# Designing a minibinder against a bacterial aldoketomutase

The target is a bacterial aldoketomutase, an enzyme better known as glyoxalase I. The site combines a few strands with neighbouring loops and the C-terminal tail, and it mixes charged side chains with hydrophobic surface.

Target sequence: MKYLHTMVRITNIEDSLRFYRDGLGLEEVRRSENEKGRYTLIFLRAPGDEGGEVELTYNWDPETYGGGRNFGHLAYRVKDIYALCAHLQGMGVTINRPPRDGHMAFVRSPDGISIELIQDGRLDPQEPWASMPNTGSW

Starting binder, 69 residues: GLLTPEMLLEDAIMSLEMGISPAEYEEYFSDPEYQATMRKHVKGFDEFSKSLIERLRNGDFDEDYRRNQ

Backbone model:
């Protein structure tokens, strides 16, 4: 058995690629369109990962998507959580749960998908992260 | 600045609301290296830590986890 991908639906390709590719640093590994089905698929993977892909499904006809209570979150282990969160914040991404403890953070995609970020190894708490409030009220 | 027990509680609640289960957060929080790091930065950590772990196990935060958003 081999894990292939998890699919999430998106409402805007440019906004999602800005978040997943430019923000999180995922790489686009393939893309396809289906004219009869009226959708675009975009597959992204963390650099150097051998299998774990996120599939972005863009339906051409406008839709709104809710999170529901059943869907959980995506998670990535990252080399430097402080550098990544600084980059994301500089792009205008809200750090919903800042890495105040130096180890865990949460952000949301443009479509509300919860993304867990976990520091690889150990970092001590440091400013400005240690004092940063939880929530998007910033 | 130093972290406070109140801030760690807020972090736990927010993590549950963002999608981590109480059991998963207990495992995360109970990691020996994580515990050692937080003890250096949080006054009163040991008492808080015992309380948080017990509350996670007892289901005290199950509503926060099940809350949509």
């Amino acid at each position: 058995m081999k894990y292939l991908h998890t699919m999430v639906r998106i409402t805007n390709i440019e906004d999602s690629l800005r978040f997943y590719r430019d923000g999180l640093g995922l790489e686009e590994v393939r893309r396809s369109e289906n004219e009869k089905g009226r959708y675009t698929l975009i597959f992204l993977r963390a650099p150097g990962d051998e299998g774990g892909e996120v599939e972005l499904t863009y339906n051409w006809d406008p839709e709104t998507y809710g999170g529901g209570r059943n869907f959980g979150h995506l998670a990535y282990r990252v080399k430097d959580i402080y550098a990544l969160c600084a980059h994301l914040q500089g792009m205008g991404v809200t750090i919903n749960r800042p890495p105040r403890d130096g180890h865990m953070a949460f952000v949301r995609s443009p479509d509300g998908i919860s993304i867990e970020l976990i520091q690889d190894g150990r970092l001590d708490p440091q400013e400005p992260w240690a004092s940063m409030p939880n929530t998007g009220s910033w | 600045g130093l972290l406070t027990p109140e801030m760690l509680l807020e972090d736990a609640i927010m993590s549950l609301e963002m999608g981590i289960s109480p059991a998963e957060y207990e495992e995360y929080f109970s990691d020996p290296e994580y515990q050692a790091t937080m003890r250096k930065h949080v006054k009163g950590f040991d008492e808080f830590s015992k309380s948080l772990i017990e509350r996670l196990r007892n289901g005290d935060f199950d509503e926060d986890y099940r809350r949509n958003q």

All structures and outcomes here are computed, and none has been tested in the laboratory.

In the starting model, the binder's first helix lies along target R97 and R100, while binder M18 and I20 reach the strand surface around target F106. The second helix meets target D101 and M104, and the third extends toward target R122 and P125. In each round, a script changes the binder, and the variant is compared with the parent, the best design so far.

## Round 1: G1Q/S15Y

G1Q/S15Y gives a large predicted loss. In the parent, binder G1 has no lasting contact with the target, while S15 hydrogen bonds to target R97. The variant cannot be placed reliably. A tyrosine ring may crowd a spot that suits a small hydroxyl group, but the two changes are not separated. The starting design remains the parent.

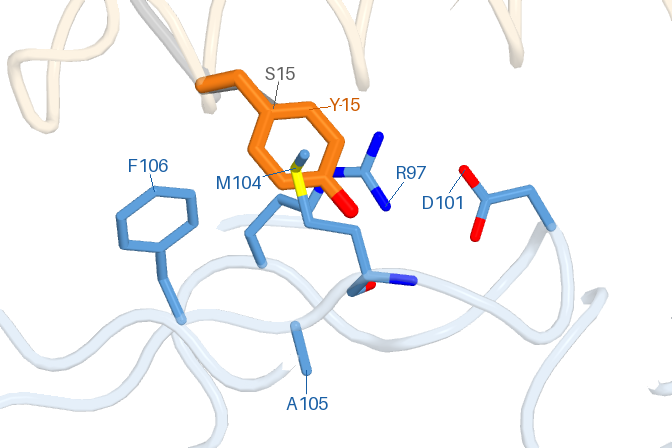
S15Y, with the variant laid onto the parent's pose, showing the old side chain in gray, the new one in orange, and target R97, D101, M104 and F106 in blue. Each close-up shows one of several predicted models, with close polar atoms joined by dashes; the text counts only contacts that most of the models share.

## Round 2: I20M

With I20M, the prediction is essentially unchanged. Methionine keeps this binder loop against target M104 and F106 but gives up isoleucine's contact with target E116. Nearby, binder E24 gains a hydrogen bond to target H73, and binder Y25 leaves target M104. Either hydrophobic side chain seems adequate, and the parent keeps I20.

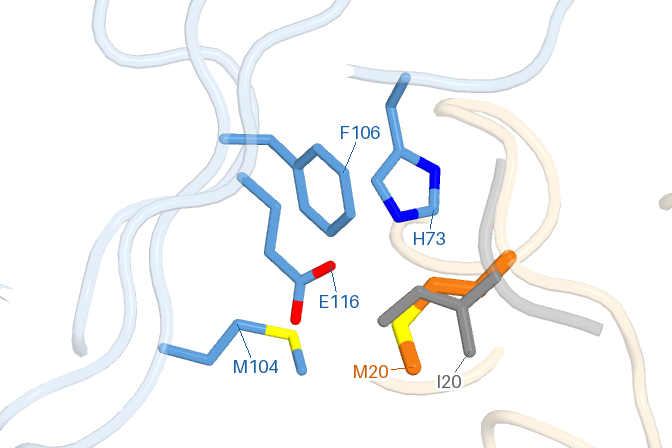
I20M beside target H73, M104, F106 and E116.

## Round 3: E33D

E33D makes no appreciable difference to the prediction. Binder E33, in the third helix, forms a salt bridge with target R122, which the shorter aspartate only grazes. The bridge therefore looks dispensable, at least while the negative charge remains. E33 stays.

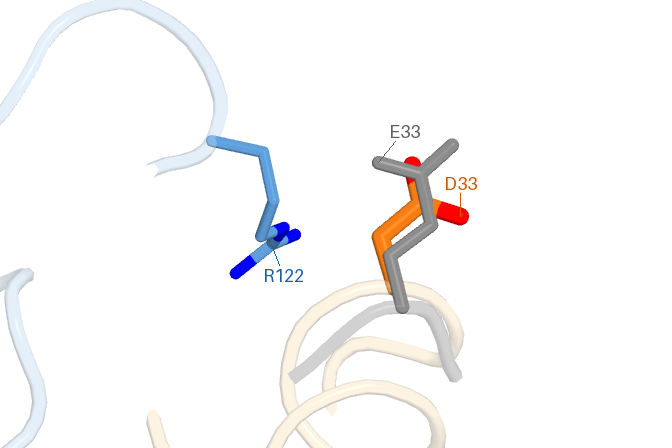
E33D beside target R122.

## Round 4: Y34H

Y34H brings a predicted gain. In the third helix, binder Y34 both rests against target D101 and hydrogen bonds to it; histidine keeps only the packing. Elsewhere, binder E10 gains a backbone hydrogen bond with target N134, and D11 settles against target R100. Binder G19 loses its bond to target H73, but an unfavorable approach between binder E24 and target E116, both acidic, also disappears. The smaller ring may let the binder seat itself better. This variant becomes the parent.

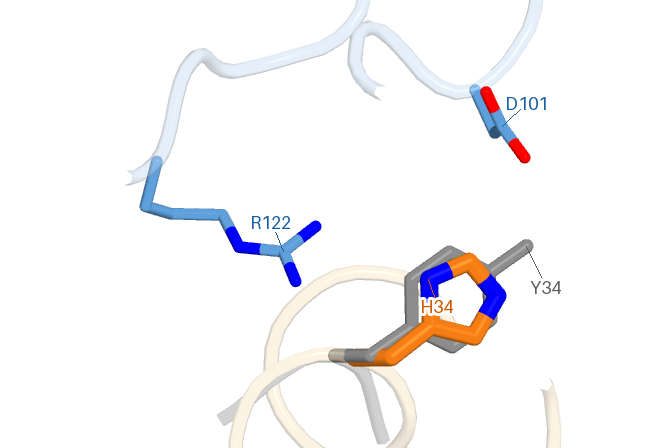
Y34H with target D101 and R122.

## Round 5: Y25M

A predicted loss follows from Y25M. Binder Y25, in the second helix, hydrogen bonds to target R97 and lies against target M104. Methionine maintains neither contact. It lacks both the hydroxyl and the rigid ring that positions it, which probably explains the result. Y25 is retained.

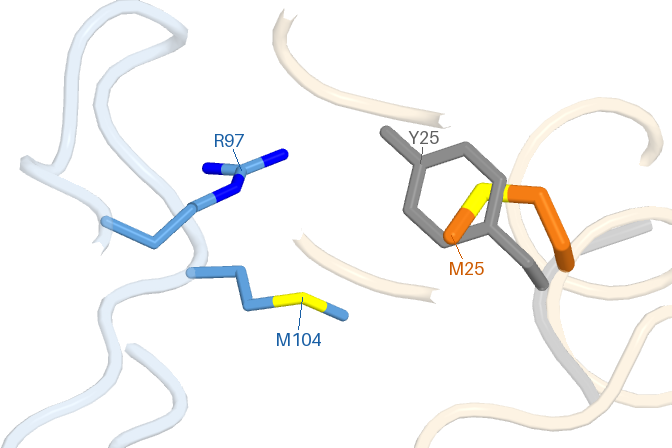
Y25M near target R97 and M104.

## Round 6: I13H/T37V

Together, I13H/T37V yield a predicted gain. Binder I13, in the first helix, has no consistent partner, whereas histidine lies against target W138, the last residue of the chain. Binder M14 now reaches that tryptophan too. In the third helix, T37 rests on target R122, and valine only brushes the target loop from R122 to P125. The new packing around the tryptophan is an appealing explanation, but neither change is tested alone. Both pass into the new parent.

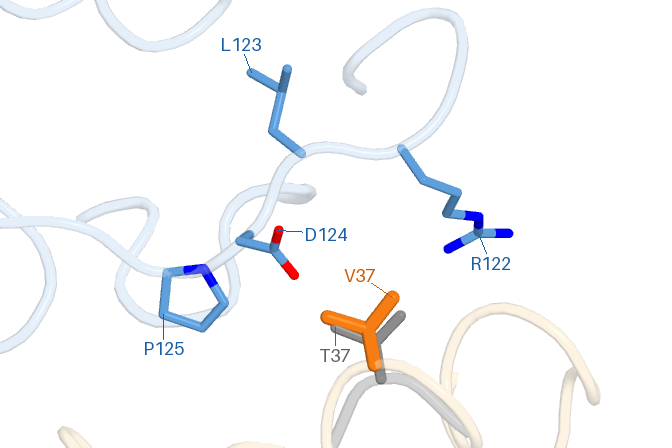
T37V along target R122, L123, D124 and P125.

## Round 7: H13E

H13E produces a predicted loss. Glutamate drops the contact that histidine makes with target W138, and neighbouring binder M14 loses touch with target N96 and W138. A carboxylate is presumably a poorer partner for the tryptophan than a flat ring. The parent keeps H13.

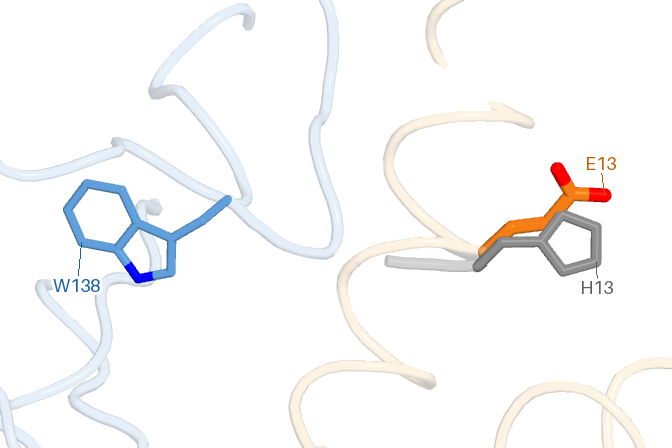
H13E next to target W138.

## Round 8: I20M

I20M, now made in the current parent, again leaves the prediction level. Both side chains cover target M104 and F106, and the added contact between binder L2 and target Q126 brings no evident benefit. The loop seems tolerant of either shape, and I20 stays.

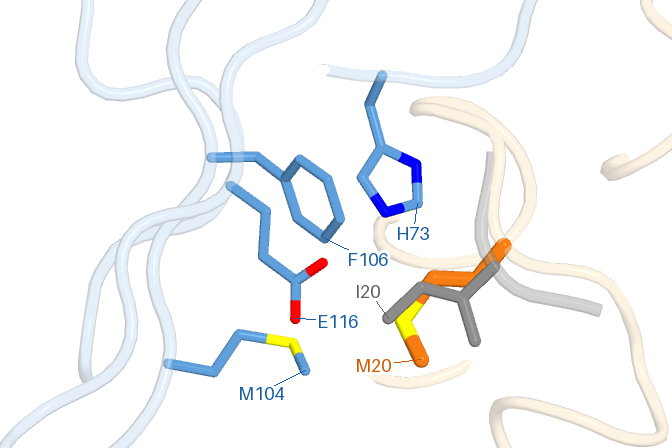
I20M with target H73, M104, F106 and E116.

## Round 9: E17S

For E17S, the result is a predicted loss. Binder E17, in the first helix, hydrogen bonds to target W138; serine touches that residue without forming the bond. Binder R67 picks up a hydrogen bond to the backbone of target W138, while binder D11 loses its packing against target R100. Glutamate's reach and its ability to accept hydrogen bonds probably suit the target's tail better. The change is dropped.

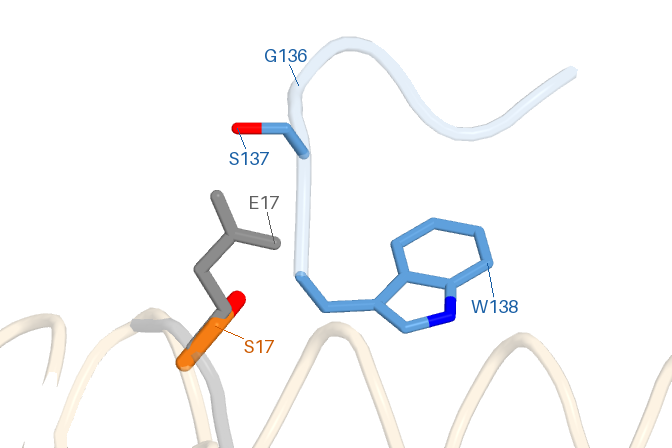
E17S beside target G136, S137 and W138.

## Round 10: D31W/V37L

D31W/V37L leads to a large predicted loss. Binder D31, in the loop before the third helix, trades its salt bridge with target R122 for tryptophan packing. Leucine at binder position 37 sits more firmly on target D124 and P125 than valine does. Meanwhile, binder E33 loses its own bridge to target R122, and I20 leaves target F106. Depriving the arginine of both acidic partners is a plausible cause, although the leucine may share the blame. Neither change is kept.

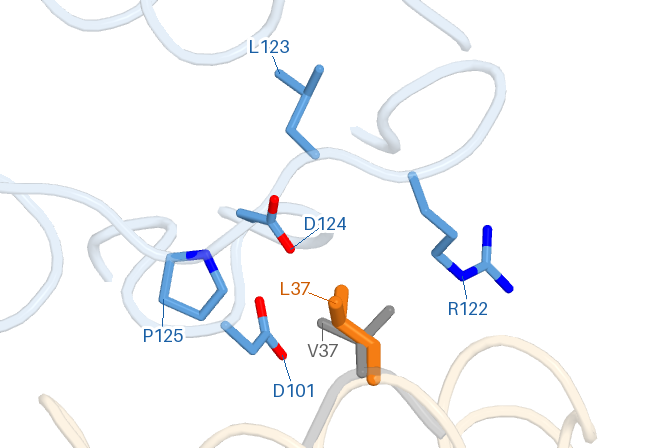
V37L among target D101, R122, L123, D124 and P125.

## Round 11: M14R/E33F

M14R/E33F also incurs a large predicted loss. In the parent, binder M14 nestles among target N96, R97, N134, G136 and W138, and binder E33 pairs with target R122. The variant has no dependable binding position. Arginine would bring positive charge close to target R97, and phenylalanine would remove a charge pair, so either could be responsible. The parent stands.

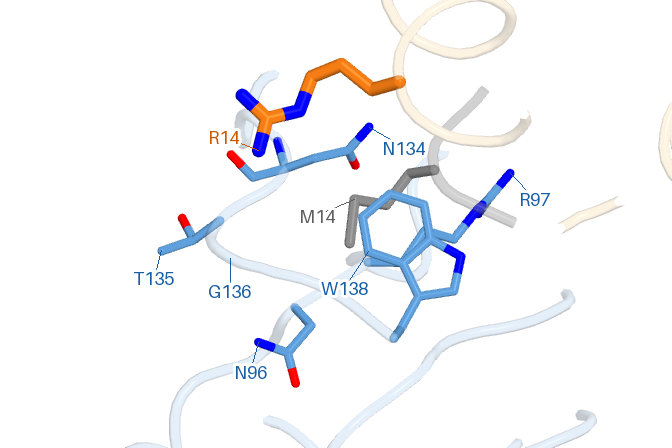
M14R amid target N96, R97, N134, G136 and W138.

## Round 12: L3Y/E10D

The outcome of L3Y/E10D is a large predicted loss. Near the binder's N-terminus, L3 touches target R100, P125 and A130. Tyrosine leaves the alanine and reaches target D101, hydrogen bonding to its backbone. Aspartate at binder position 10 still bridges to target R100 and bonds with target N134, but misses target W138.

Binder M7, H13 and M14 also lose interactions, with target R100, W138 and N96 respectively. The pair may displace the first helix, at a cost that a new hydrogen bond does not repay. Both changes are discarded.

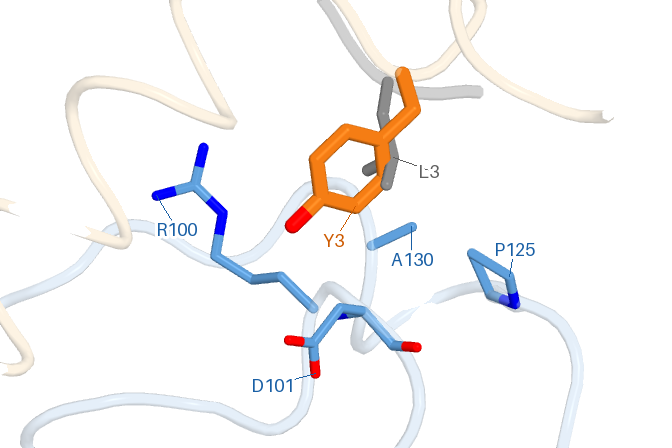
L3Y with target R100, D101, P125 and A130.

## Round 13: R67K

R67K is neutral in the prediction. Binder R67, in the last helix, has no persistent target contact, while lysine hydrogen bonds to the backbone of target S137. A bond from a flexible side chain at the edge of the interface may be worth little. R67 remains.

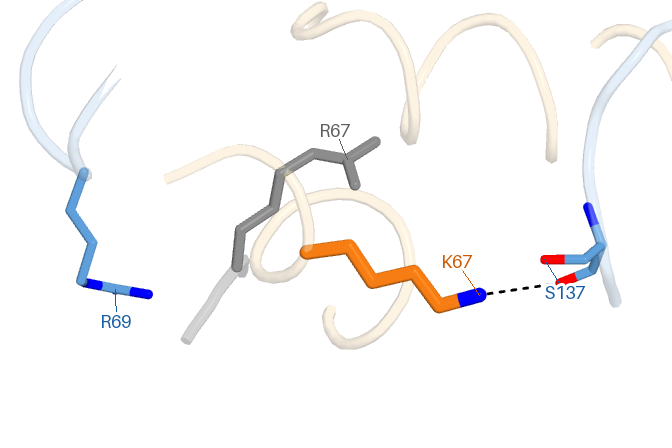
R67K near target R69 and S137.

## Round 14: S15K

On its own, S15K causes a large predicted loss. The serine that hydrogen bonds to target R97 is gone, and the model no longer settles on a convincing complex. Lysine is both longer and positively charged, so crowding and repulsion are possible. Crowding would also fit the tyrosine of round 1. The parent keeps S15.

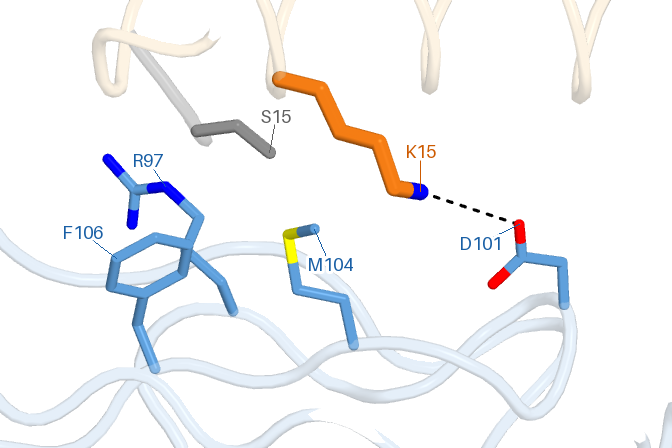
S15K beside target R97, D101, M104 and F106.

## Round 15: D64E

D64E delivers a predicted gain. At this position in the binder's last helix, aspartate and glutamate alike make only glancing contact with target W138. Elsewhere, binder M38 gains packing against target P125, and I20 loses it against target M104. These contacts do not explain the improvement. Glutamate generally favors helices more than aspartate does, so the effect may lie within the binder. The variant becomes the parent.

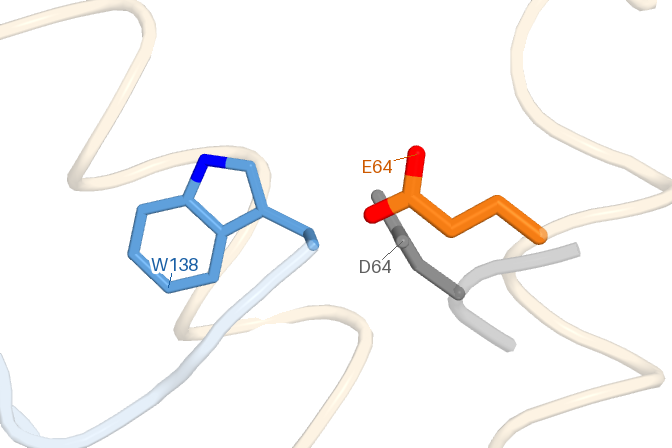
D64E near target W138.

## Round 16: M14F/S15Q

With M14F/S15Q comes a large predicted loss. Phenylalanine keeps methionine's contacts with target N96, R97 and N134 but not with G136 or W138. Glutamine touches target M104 and gives up serine's hydrogen bond to target R97. Binder M18 reaches target W138, but binder E10 and H13 lose it, and binder D11 comes away from target R97. The larger pair seems to disturb the fit of the first helix, though their separate effects are unknown. Neither is carried forward.

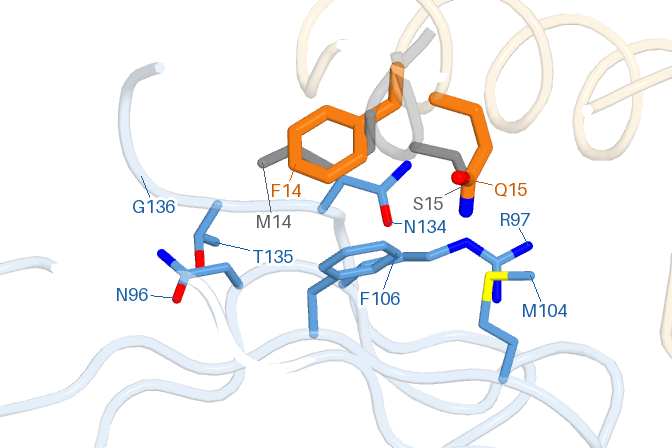
M14F/S15Q with target N96, R97, M104, F106 and N134.

## Round 17: E33R

E33R results in a large predicted loss. Binder E33 lies against target R122 and forms a salt bridge with it; with arginine in its place, the binder's position becomes uncertain. Since aspartate loses the bridge harmlessly in round 3, repulsion between the arginines, or the added bulk, is a likelier cause than the missing bridge alone. E33 is kept.

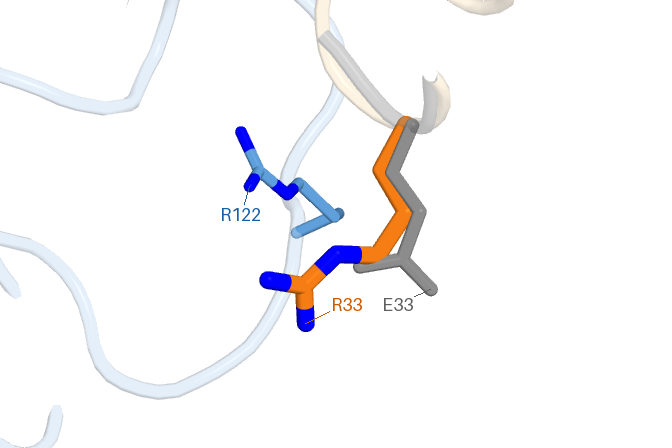
E33R beside target R122, with the variant laid onto the parent's pose.

## Round 18: H13K

Making H13K gives a large predicted loss. Lysine still lies against target W138, as histidine does, although binder E10 loses its contact with that residue. So small a shift hardly accounts for the size of the loss. Together with round 7, it suggests that a compact ring suits this position better than a flexible side chain of either charge. H13 stays.

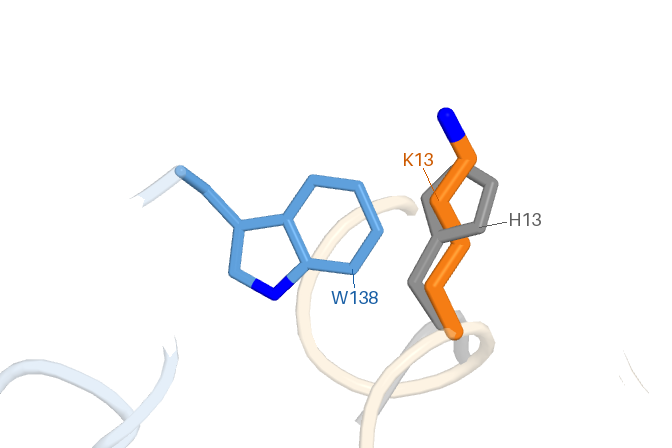
H13K next to target W138.

## Round 19: Y25K

Y25K shows a large predicted loss. Tyrosine's hydrogen bond to target R97 is removed, and no trustworthy arrangement of the complex emerges. Like methionine in round 5, lysine lacks the ring and hydroxyl. It also puts a positive charge near the arginine, which may be why it fares worse still. The parent is unchanged.

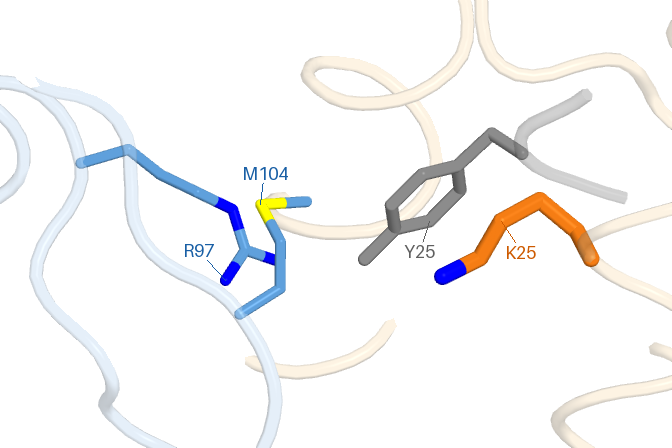
Y25K near target R97 and M104.

## The resulting design

The best design is the parent from round 15, carrying I13H/Y34H/T37V/D64E. It represents a large predicted gain over the start, and its interface is modelled with confidence.

Final binder: GLLTPEMLLEDAHMSLEMGISPAEYEEYFSDPEHQAVMRKHVKGFDEFSKSLIERLRNGDFDEEYRRNQ

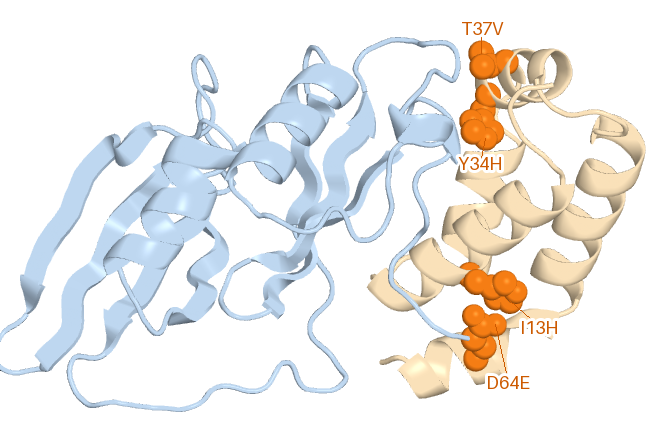
The whole final complex, with the target in pale blue, the binder in pale orange, and side chains that differ from the start as orange spheres.

## What this target wants from a binder

The predictions favor acids and hydroxyl groups opposite the target's arginines. Target R97 takes hydrogen bonds from binder S15 and Y25, which are best left as a small serine and an aromatic tyrosine. Target R100 pairs with binder E10 and D11, and target R122 with binder D31 and E33, where aspartate also serves.

Along the target's tail, the models favor histidine at binder position 13, against target W138, and glutamate at 17, within hydrogen-bonding reach. Binder M14 fills the space between that tryptophan and target R97, although its replacements are tested only in pairs.

Hydrophobic contacts complete the modelled interface. Binder M18 and I20 cover target F106, with methionine equally acceptable at 20, and binder L2, L3 and M38 meet target P125. Binder Y28, never varied, hydrogen bonds to target D101, beside which histidine is preferred to tyrosine at binder position 34. Glutamate is favored at binder position 64 despite little direct contact.

The predictions argue against positive charge at binder positions 13, 15, 25 and 33, against glutamate at 13, and against shortening E17 to serine. Larger side chains at binder positions 3, 14, 15 and 31 also call for caution, though most of that evidence comes from paired changes. An added contact is not reliably a predicted gain, especially when the contacts around target R97, R122 or W138 weaken in exchange.